Supplementary note: sequence changes in a nanobody modelled against a MobA/VirD2-like nuclease domain-containing protein from Bacteroidales

The surface covered by the binder is mostly helical. Trp78 and Ile82 of the target offer greasy contact area, and charged residues surround them: Lys73, Glu77, Glu85, Glu88 and Lys89. Tyr86 and Met90 lie towards one side, and Met1 contributes from a loop. The target is a MobA/VirD2-like nuclease domain-containing protein from Bacteroidales, and the sequence shown may be one domain of it. The binder is a nanobody, numbered sequentially along the chain rather than by an antibody scheme. All structures and binding effects described here were computed; none was measured.

Target sequence: MIAKIIKGSGFRGVINYILDPRKGAELIDSSGVRTDCISHIAQSFIDQTELNPRVSKVVGHISLSFSAQDSSKLSNEWMGQIAREYMEKMGIKDTQYIIRRHFDKEHPHVHIAFNRIDNNGKTISDRNDRSQK

Starting nanobody: QVQLQESGGGLVQPGGSLRLSCAASGSISDFLFIGWYRQPPGKQREWVATIFGLGTLKYADSVKGRFAISRDNAKNTVYLQMNDLKPEDTAVYYCNALDLDGESWGQGTQVTVSS

Structure prediction before any mutation:
Amino acid sequence: MIAKIIKGSGFRGVINYILDPRKGAELIDSSGVRTDCISHIAQSFIDQTELNPRVSKVVGHISLSFSAQDSSKLSNEWMGQIAREYMEKMGIKDTQYIIRRHFDKEHPHVHIAFNRIDNNGKTISDRNDRSQK
Amino acid sequence: QVQLQESGGGLVQPGGSLRLSCAASGSISDFLFIGWYRQPPGKQREWVATIFGLGTLKYADSVKGRFAISRDNAKNTVYLQMNDLKPEDTAVYYCNALDLDGESWGQGTQVTVSS
């Protein structure tokens, strides 16, 4: 498994990227957001950023990529569980997120968008230096 | 890197039981998952069972109801209880884990089910 994490300032862009129907994508899981349409997903994230309006880098975006050799054994449920475990280990909890599988590459991969402003208005730490070693 | 060491393999008659252990050099509470693969003679390595860090259990269809995975966080050890063993369960069993630093494998333990 390879993990990449990127911070950003605008939810509409990242949500449009992750939910692009041309990628053959499936929503695996979500927390704290309305999922009836793309605009409501993005607005759910944006509304929570107002709990701490001083923070500019409010977007967390994680890409998890798996070996193509494991592709026949990796279910949406299994990849969703790994994504939730990854978030827990990285201290990403008590916040809004979505997890979506993409099919635009040969290897299995998922994208996570999460709010760096948590449900209590606190900023989630950006400590992921282990993945950059 | 985390070091993984399997033990508990051996020769057993059909219908018998074995418990495999996987001891980790680090805290198993840090794993995203830990589990077991096996390589039967002349075949490719196949997945057996996994326990996720938050407690979810997953099993291959061929072992459901006969095998049980468990852990002891205080001992940094994961167990595979294998019941009702069949000749088809003969393989080298490997412990496998994923943490934030990457994937780790043990050296394997032989299980032989023979009359």

In the starting model, Phe33 (CDR1) and Phe52 (CDR2) of the binder lay against target Trp78, and Leu100 (CDR3) sat among Tyr86, Lys89 and Met90. The backbones of Gly53 and Leu54 hydrogen-bonded to Glu85, and Lys58 formed a salt bridge with Glu77. Each variant below was compared with the parent, meaning the best design up to that point.

The first variant carried valine in place of Phe52, phenylalanine in place of Gly53 and methionine in place of Leu100. It was expected to hurt binding badly, and the parent was kept. Phe52 had covered Trp78, Gln81 and Glu85, but the model gave no dependable placement for the variant. A large ring at Gly53, where the parent had no side chain at all, may have been hard to fit against the helix.

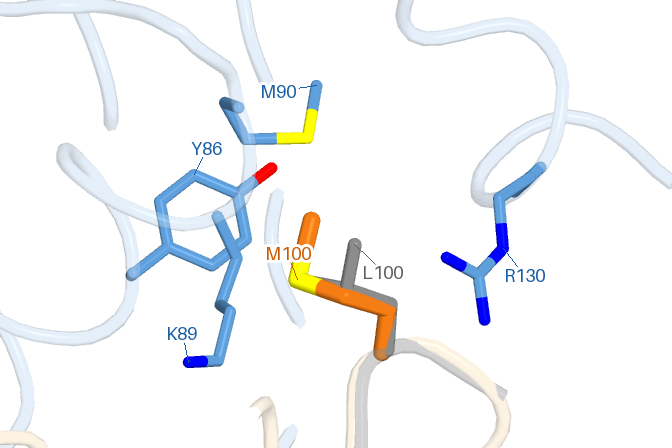
Close-up of methionine in place of Leu100, laid onto the earlier design's pose, near target Tyr86, Lys89, Met90 and Arg130; the old side chain is gray, the new one orange and the target's residues blue. The close-ups each come from a single predicted structure, whose polar contacts are dashed; some don't hold up in repeat predictions, and the text doesn't count them.

The second variant had tyrosine in place of Phe31, methionine in place of Thr56 and proline in place of Leu100. It was expected to hurt, though less severely, so the parent stood. Phe31 had only grazed Glu85 and Lys89, whereas Thr56 had rested on Gln81 and Leu100 on Tyr86, Lys89 and Met90. No reliable pose emerged; proline's rigid ring probably could not replace leucine's flexible side chain.

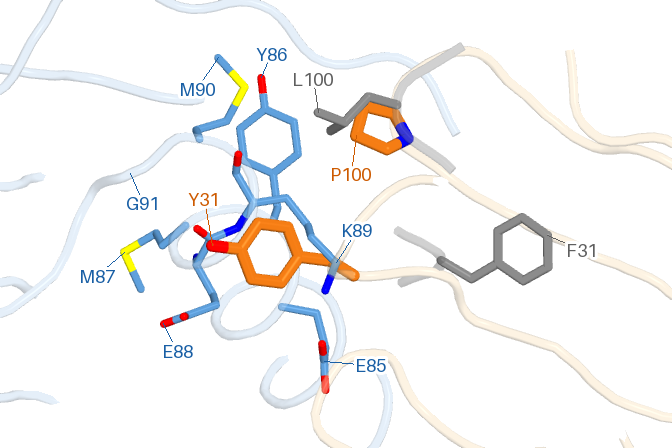
Close-up of proline in place of Leu100 and tyrosine in place of Phe31, laid onto the earlier design's pose, near target Glu85, Tyr86, Lys89 and Met90.

The third variant changed CDR1 alone: lysine in place of Ser29, leucine in place of Phe31 and tyrosine in place of Phe33. It was expected to help, and it became the parent. Tyr33 still covered Trp78 and Ile82 and added a hydrogen bond to Lys73, which plausibly contributed, since phenylalanine has no polar group to offer. Lys29 kept the backbone hydrogen bond to Lys89, and Leu31 stayed at the margin. In the framework, Tyr37 gained a hydrogen bond to Asp70 and Trp47 came to rest on Lys73.

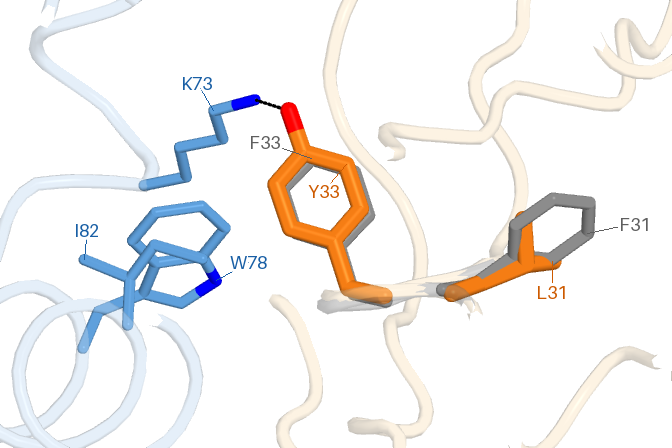
Close-up of tyrosine in place of Phe33 and leucine in place of Phe31, near target Lys73, Trp78 and Ile82.

The fourth variant placed methionine in place of Ile34 in CDR1 and glutamine in place of Leu98 in CDR3. A further gain was predicted, and both edits were carried forward. Residue 34 had no steady target contact before or after. Gln98 stayed against Met1 and its side chain hydrogen-bonded to that residue's backbone, something leucine cannot do, which may account for part of the gain. Thr50 also gained a hydrogen bond to Trp78, and Asp101 a salt bridge with Arg130.

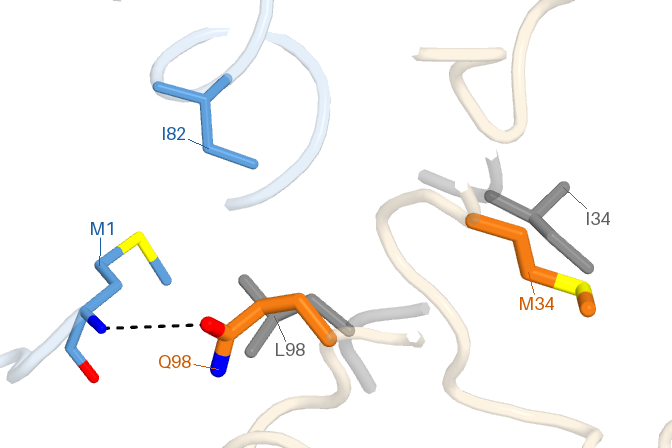
Close-up of glutamine in place of Leu98 and methionine in place of Ile34, near target Met1 and Ile82.

The fifth variant combined glutamate in place of Tyr33 with threonine in place of Phe52. Binding was expected to suffer badly, and the parent was retained. Both original rings had lain on Trp78 and Ile82, and the model could not place the altered binder with confidence. Swapping two aromatic side chains for an acid and a small polar residue probably left that greasy patch poorly covered.

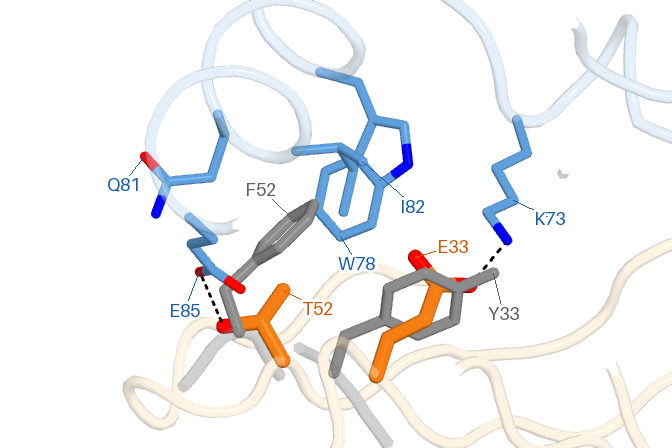
Close-up of threonine in place of Phe52 and glutamate in place of Tyr33, near target Lys73, Trp78, Gln81, Ile82 and Glu85.

The sixth variant brought serine in place of Lys29, histidine in place of Asp30, phenylalanine in place of Leu31 and leucine in place of Lys58. It was expected to help, and it became the parent. Ser29 recovered the backbone hydrogen bond to Lys89, while residues 30 and 31 still only brushed that lysine. Leu58 covered Glu77 and Trp78 as Lys58 had; its greasy side chain may suit the tryptophan better. The gain came despite the loss of Tyr37's hydrogen bond to Asp70, Trp47's contact with Ser72 and Asp101's salt bridge with Arg130, so the contacts explain it only partly.

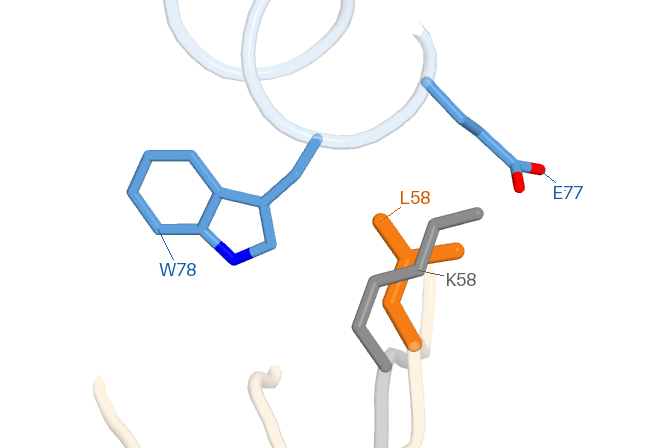
Close-up of leucine in place of Lys58, near target Glu77 and Trp78.

The seventh variant had aspartate in place of Thr56 and serine in place of Leu100. It was expected to hurt severely, leaving the parent unchanged. Thr56 had hydrogen-bonded to Gln81, and Leu100 had filled the space by Tyr86, Lys89 and Met90. The predicted pose became unreliable, perhaps because serine is too small and polar to replace leucine's greasy contact.

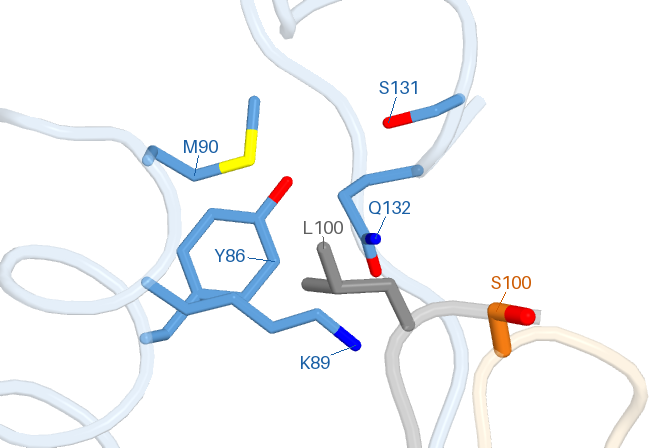
Close-up of serine in place of Leu100, near target Tyr86, Lys89, Met90, Ser131 and Gln132.

The eighth variant introduced asparagine in place of Phe31, isoleucine in place of Leu32, tyrosine in place of Phe52 and glutamine in place of Leu100. The prediction was a large loss, and none of the edits was kept. Leu32 had touched Ile82, Glu85, Tyr86 and Lys89, next to the area covered by Leu100. With no trustworthy pose, the contacts cannot assign blame, though polar glutamine is a likely poor substitute for leucine there.

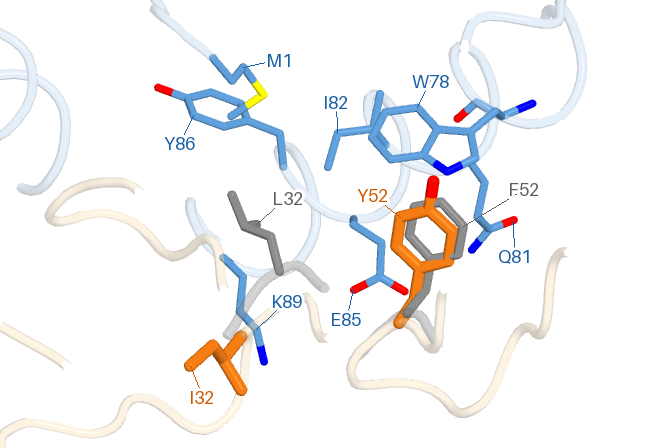
Close-up of tyrosine in place of Phe52 and isoleucine in place of Leu32, laid onto the earlier design's pose, near target Trp78, Ile82, Glu85, Tyr86 and Lys89.

The ninth variant put tyrosine in place of both Phe52 and Thr56. It too was expected to hurt badly, and the parent stayed. Yet Tyr52 kept every contact of Phe52 and added hydrogen bonds to Trp78, at both its side chain and its backbone. Against that, residue 56 lost its hydrogen bond to Gln81, Leu100 lost Lys89, and binder Glu103 came close to target Asp70, where like charges should repel. These shifts hardly seem enough to explain so large a drop.

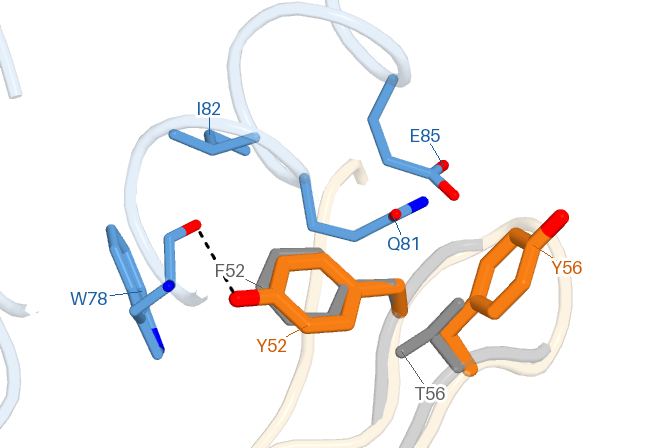
Close-up of tyrosine in place of Phe52 and of Thr56, near target Trp78, Gln81, Ile82 and Glu85.

The tenth variant carried tyrosine in place of Phe52, arginine in place of Gly53 and lysine in place of Asp101. A severe loss was predicted, and the parent remained. The binder moved to another part of the target, where Tyr52 met Arg34, His40, Gln43, Ser44 and Asp47, and Arg53 met Asp47, Leu51 and Asn119. Arginine's long, charged side chain at the former glycine may have disfavored the original site, although the other edits could also have contributed.

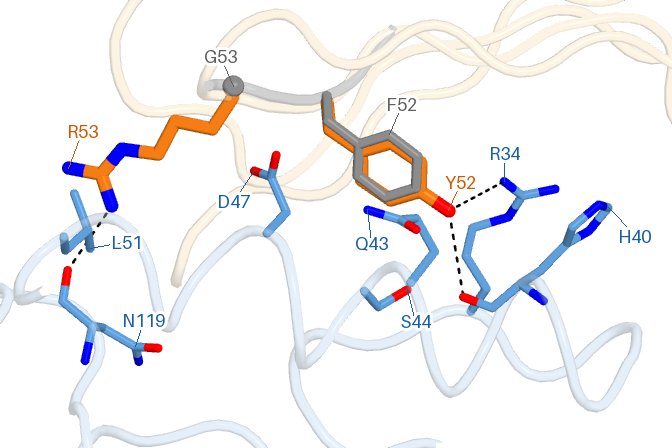
Close-up of tyrosine in place of Phe52 and arginine in place of Gly53, with the old binder laid onto the new pose, near target Arg34, His40, Asp47, Leu51 and Asn119.

The eleventh variant had valine in place of Phe31, threonine in place of Tyr33, isoleucine in place of Leu54 and phenylalanine in place of Leu100. It was expected to hurt strongly, so the parent was kept. Leu54 had covered Glu85 and Glu88 while its backbone hydrogen-bonded to Glu85. The pose was no longer dependable; threonine, smaller and more polar than tyrosine, probably gave Trp78 and Ile82 too little cover.

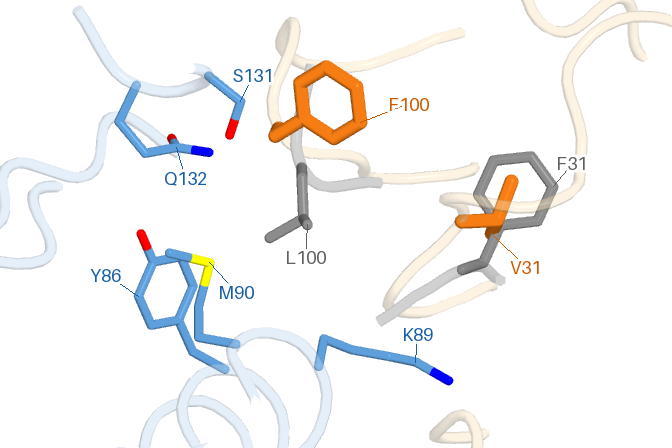
Close-up of phenylalanine in place of Leu100 and valine in place of Phe31, laid onto the earlier design's pose, near target Tyr86, Lys89, Met90, Ser131 and Gln132.

The twelfth variant placed tyrosine in place of Leu32, aspartate in place of Tyr33 and arginine in place of Gly53. Binding was predicted to be much weaker, and the parent was unchanged. The edits touched the contacts with Ile82 and Tyr86, with Trp78 and Lys73, and with Glu85, and no convincing pose was found. A charged, short aspartate is probably a poor partner for Trp78 and Ile82.

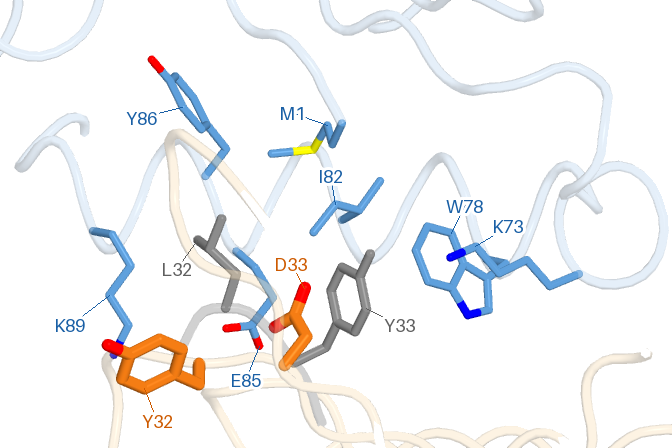
Close-up of tyrosine in place of Leu32 and aspartate in place of Tyr33, laid onto the earlier design's pose, near target Lys73, Trp78, Ile82, Glu85 and Tyr86.

The thirteenth variant paired leucine in place of Phe52 with phenylalanine in place of Leu54. It was expected to hurt badly, and neither edit was adopted. Both positions stayed greasy, yet confidence in the placement was lost. Leucine lacks the aromatic ring that Phe52 had set against Trp78, which may have mattered.

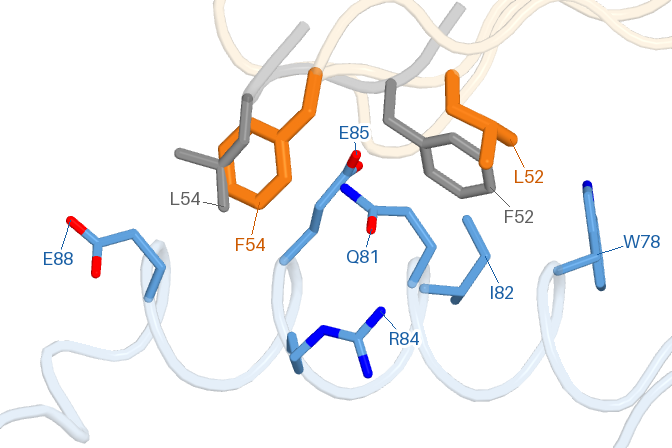
Close-up of leucine in place of Phe52 and phenylalanine in place of Leu54, near target Trp78, Gln81, Ile82, Glu85 and Glu88.

The fourteenth variant contained isoleucine in place of Tyr33 and leucine in place of Thr56. A large loss was expected, and the parent held. Neither new side chain can form the hydrogen bonds that Tyr33 made to Lys73 and Thr56 to Gln81. Without a reliable pose, however, the contacts do not show whether that was the cause.

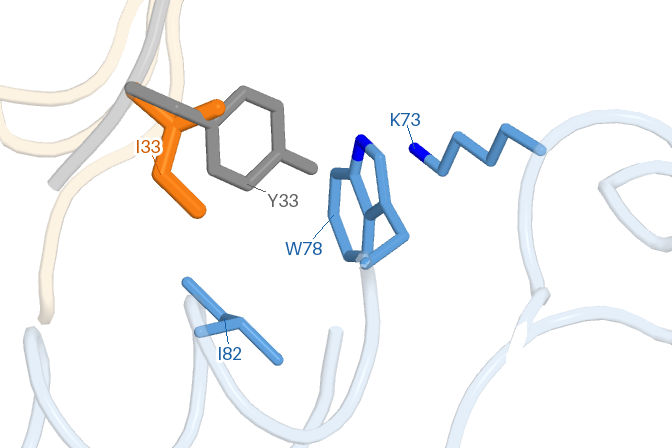
Close-up of isoleucine in place of Tyr33, laid onto the earlier design's pose, near target Lys73, Trp78 and Ile82.

The fifteenth variant had aspartate in place of His30, leucine in place of Tyr33, phenylalanine in place of Leu58 and methionine in place of Gln98. It was expected to make little difference, and the parent was retained. Leu33 kept Trp78 but lost Ile82 and the hydrogen bond to Lys73; Thr56 lost its hydrogen bond to Gln81, and Trp47 its contact with Trp78. Phe58 reached Gln81 as well as Glu77 and Trp78, and this wider greasy contact may have offset the losses. Met98 still touched Met1, and Asp30 only skimmed Lys89.

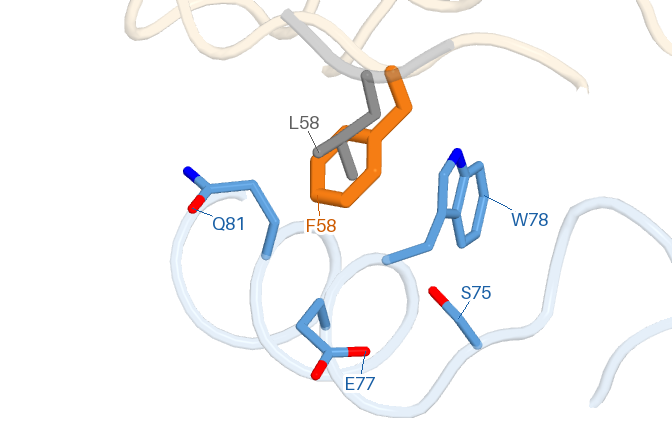
Close-up of phenylalanine in place of Leu58, near target Ser75, Glu77, Trp78 and Gln81.

The sixteenth variant combined lysine in place of Ser29, valine in place of Leu32 and leucine in place of Phe52. It was expected to hurt severely, and the parent was kept. Leu32 and Phe52 had both touched Ile82 and Glu85, and their replacements are smaller. Reduced greasy cover is a likely reason that no secure pose was found.

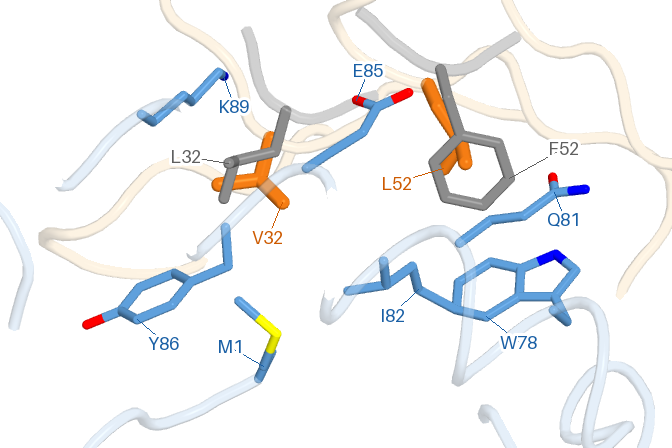
Close-up of valine in place of Leu32 and leucine in place of Phe52, near target Trp78, Gln81, Ile82, Glu85 and Tyr86.

The seventeenth variant carried valine in place of Leu32, tyrosine in place of Thr50 and isoleucine in place of Leu100. Binding was predicted to fall sharply, and the parent stood. Thr50 had both touched Trp78 and hydrogen-bonded to it, and again the model found no firm placement. Tyrosine is much larger than threonine and may have crowded this spot.

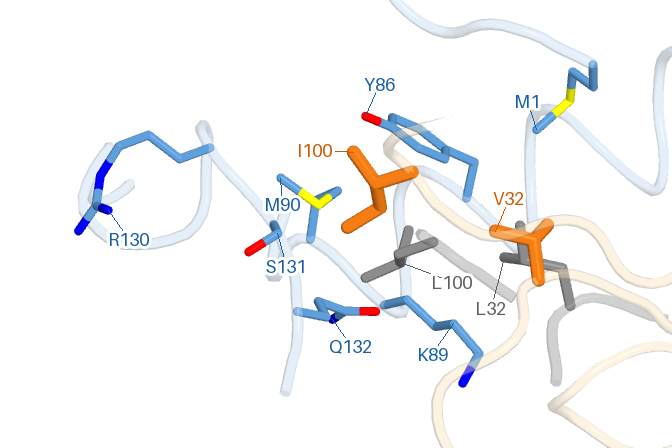
Close-up of isoleucine in place of Leu100 and valine in place of Leu32, near target Met1, Tyr86, Lys89, Met90 and Ser131.

The best design overall was therefore the sixth variant, predicted to bind far better than the starting nanobody. It differed from the start by histidine in place of Asp30, tyrosine in place of Phe33, methionine in place of Ile34, leucine in place of Lys58 and glutamine in place of Leu98.

Best design: QVQLQESGGGLVQPGGSLRLSCAASGSISHFLYMGWYRQPPGKQREWVATIFGLGTLLYADSVKGRFAISRDNAKNTVYLQMNDLKPEDTAVYYCNAQDLDGESWGQGTQVTVSS

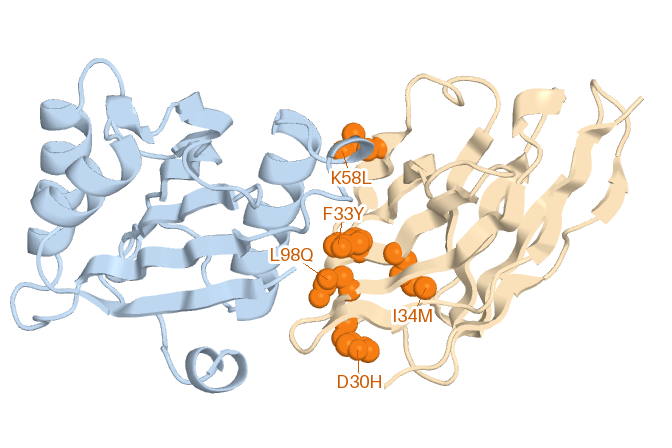
The whole modelled complex, with the target in pale blue, the binder in pale orange and the side chains that differ from the start as orange spheres.

Taken together, the predictions favored a binder that covers Trp78 and Ile82 with greasy and aromatic side chains and places a few polar groups at the edges. Phenylalanine was the best residue found at position 52; valine, threonine, leucine and tyrosine all appeared in variants expected to do much worse. Leucine was likewise favored at 32, 54 and 100, where even similar greasy replacements came with losses. At position 33, tyrosine served well and leucine appeared in a variant that broke even, while glutamate, aspartate, threonine and isoleucine accompanied large losses. Leucine or phenylalanine suited position 58, beside Glu77 and Trp78. Glutamine suited position 98, near Met1, and methionine was tolerated there.

Gly53 is best left without a side chain, since phenylalanine and arginine both came with severe losses, and its backbone hydrogen-bonded to Glu85. Threonine was favored at 50 and 56, where it can hydrogen-bond to Trp78 and Gln81. Charged or small polar residues over Trp78 and Ile82 are best avoided, as is any bulk at Gly53. These lessons remain tentative: every variant combined at least two edits, so no single change was shown to cause a gain or a loss.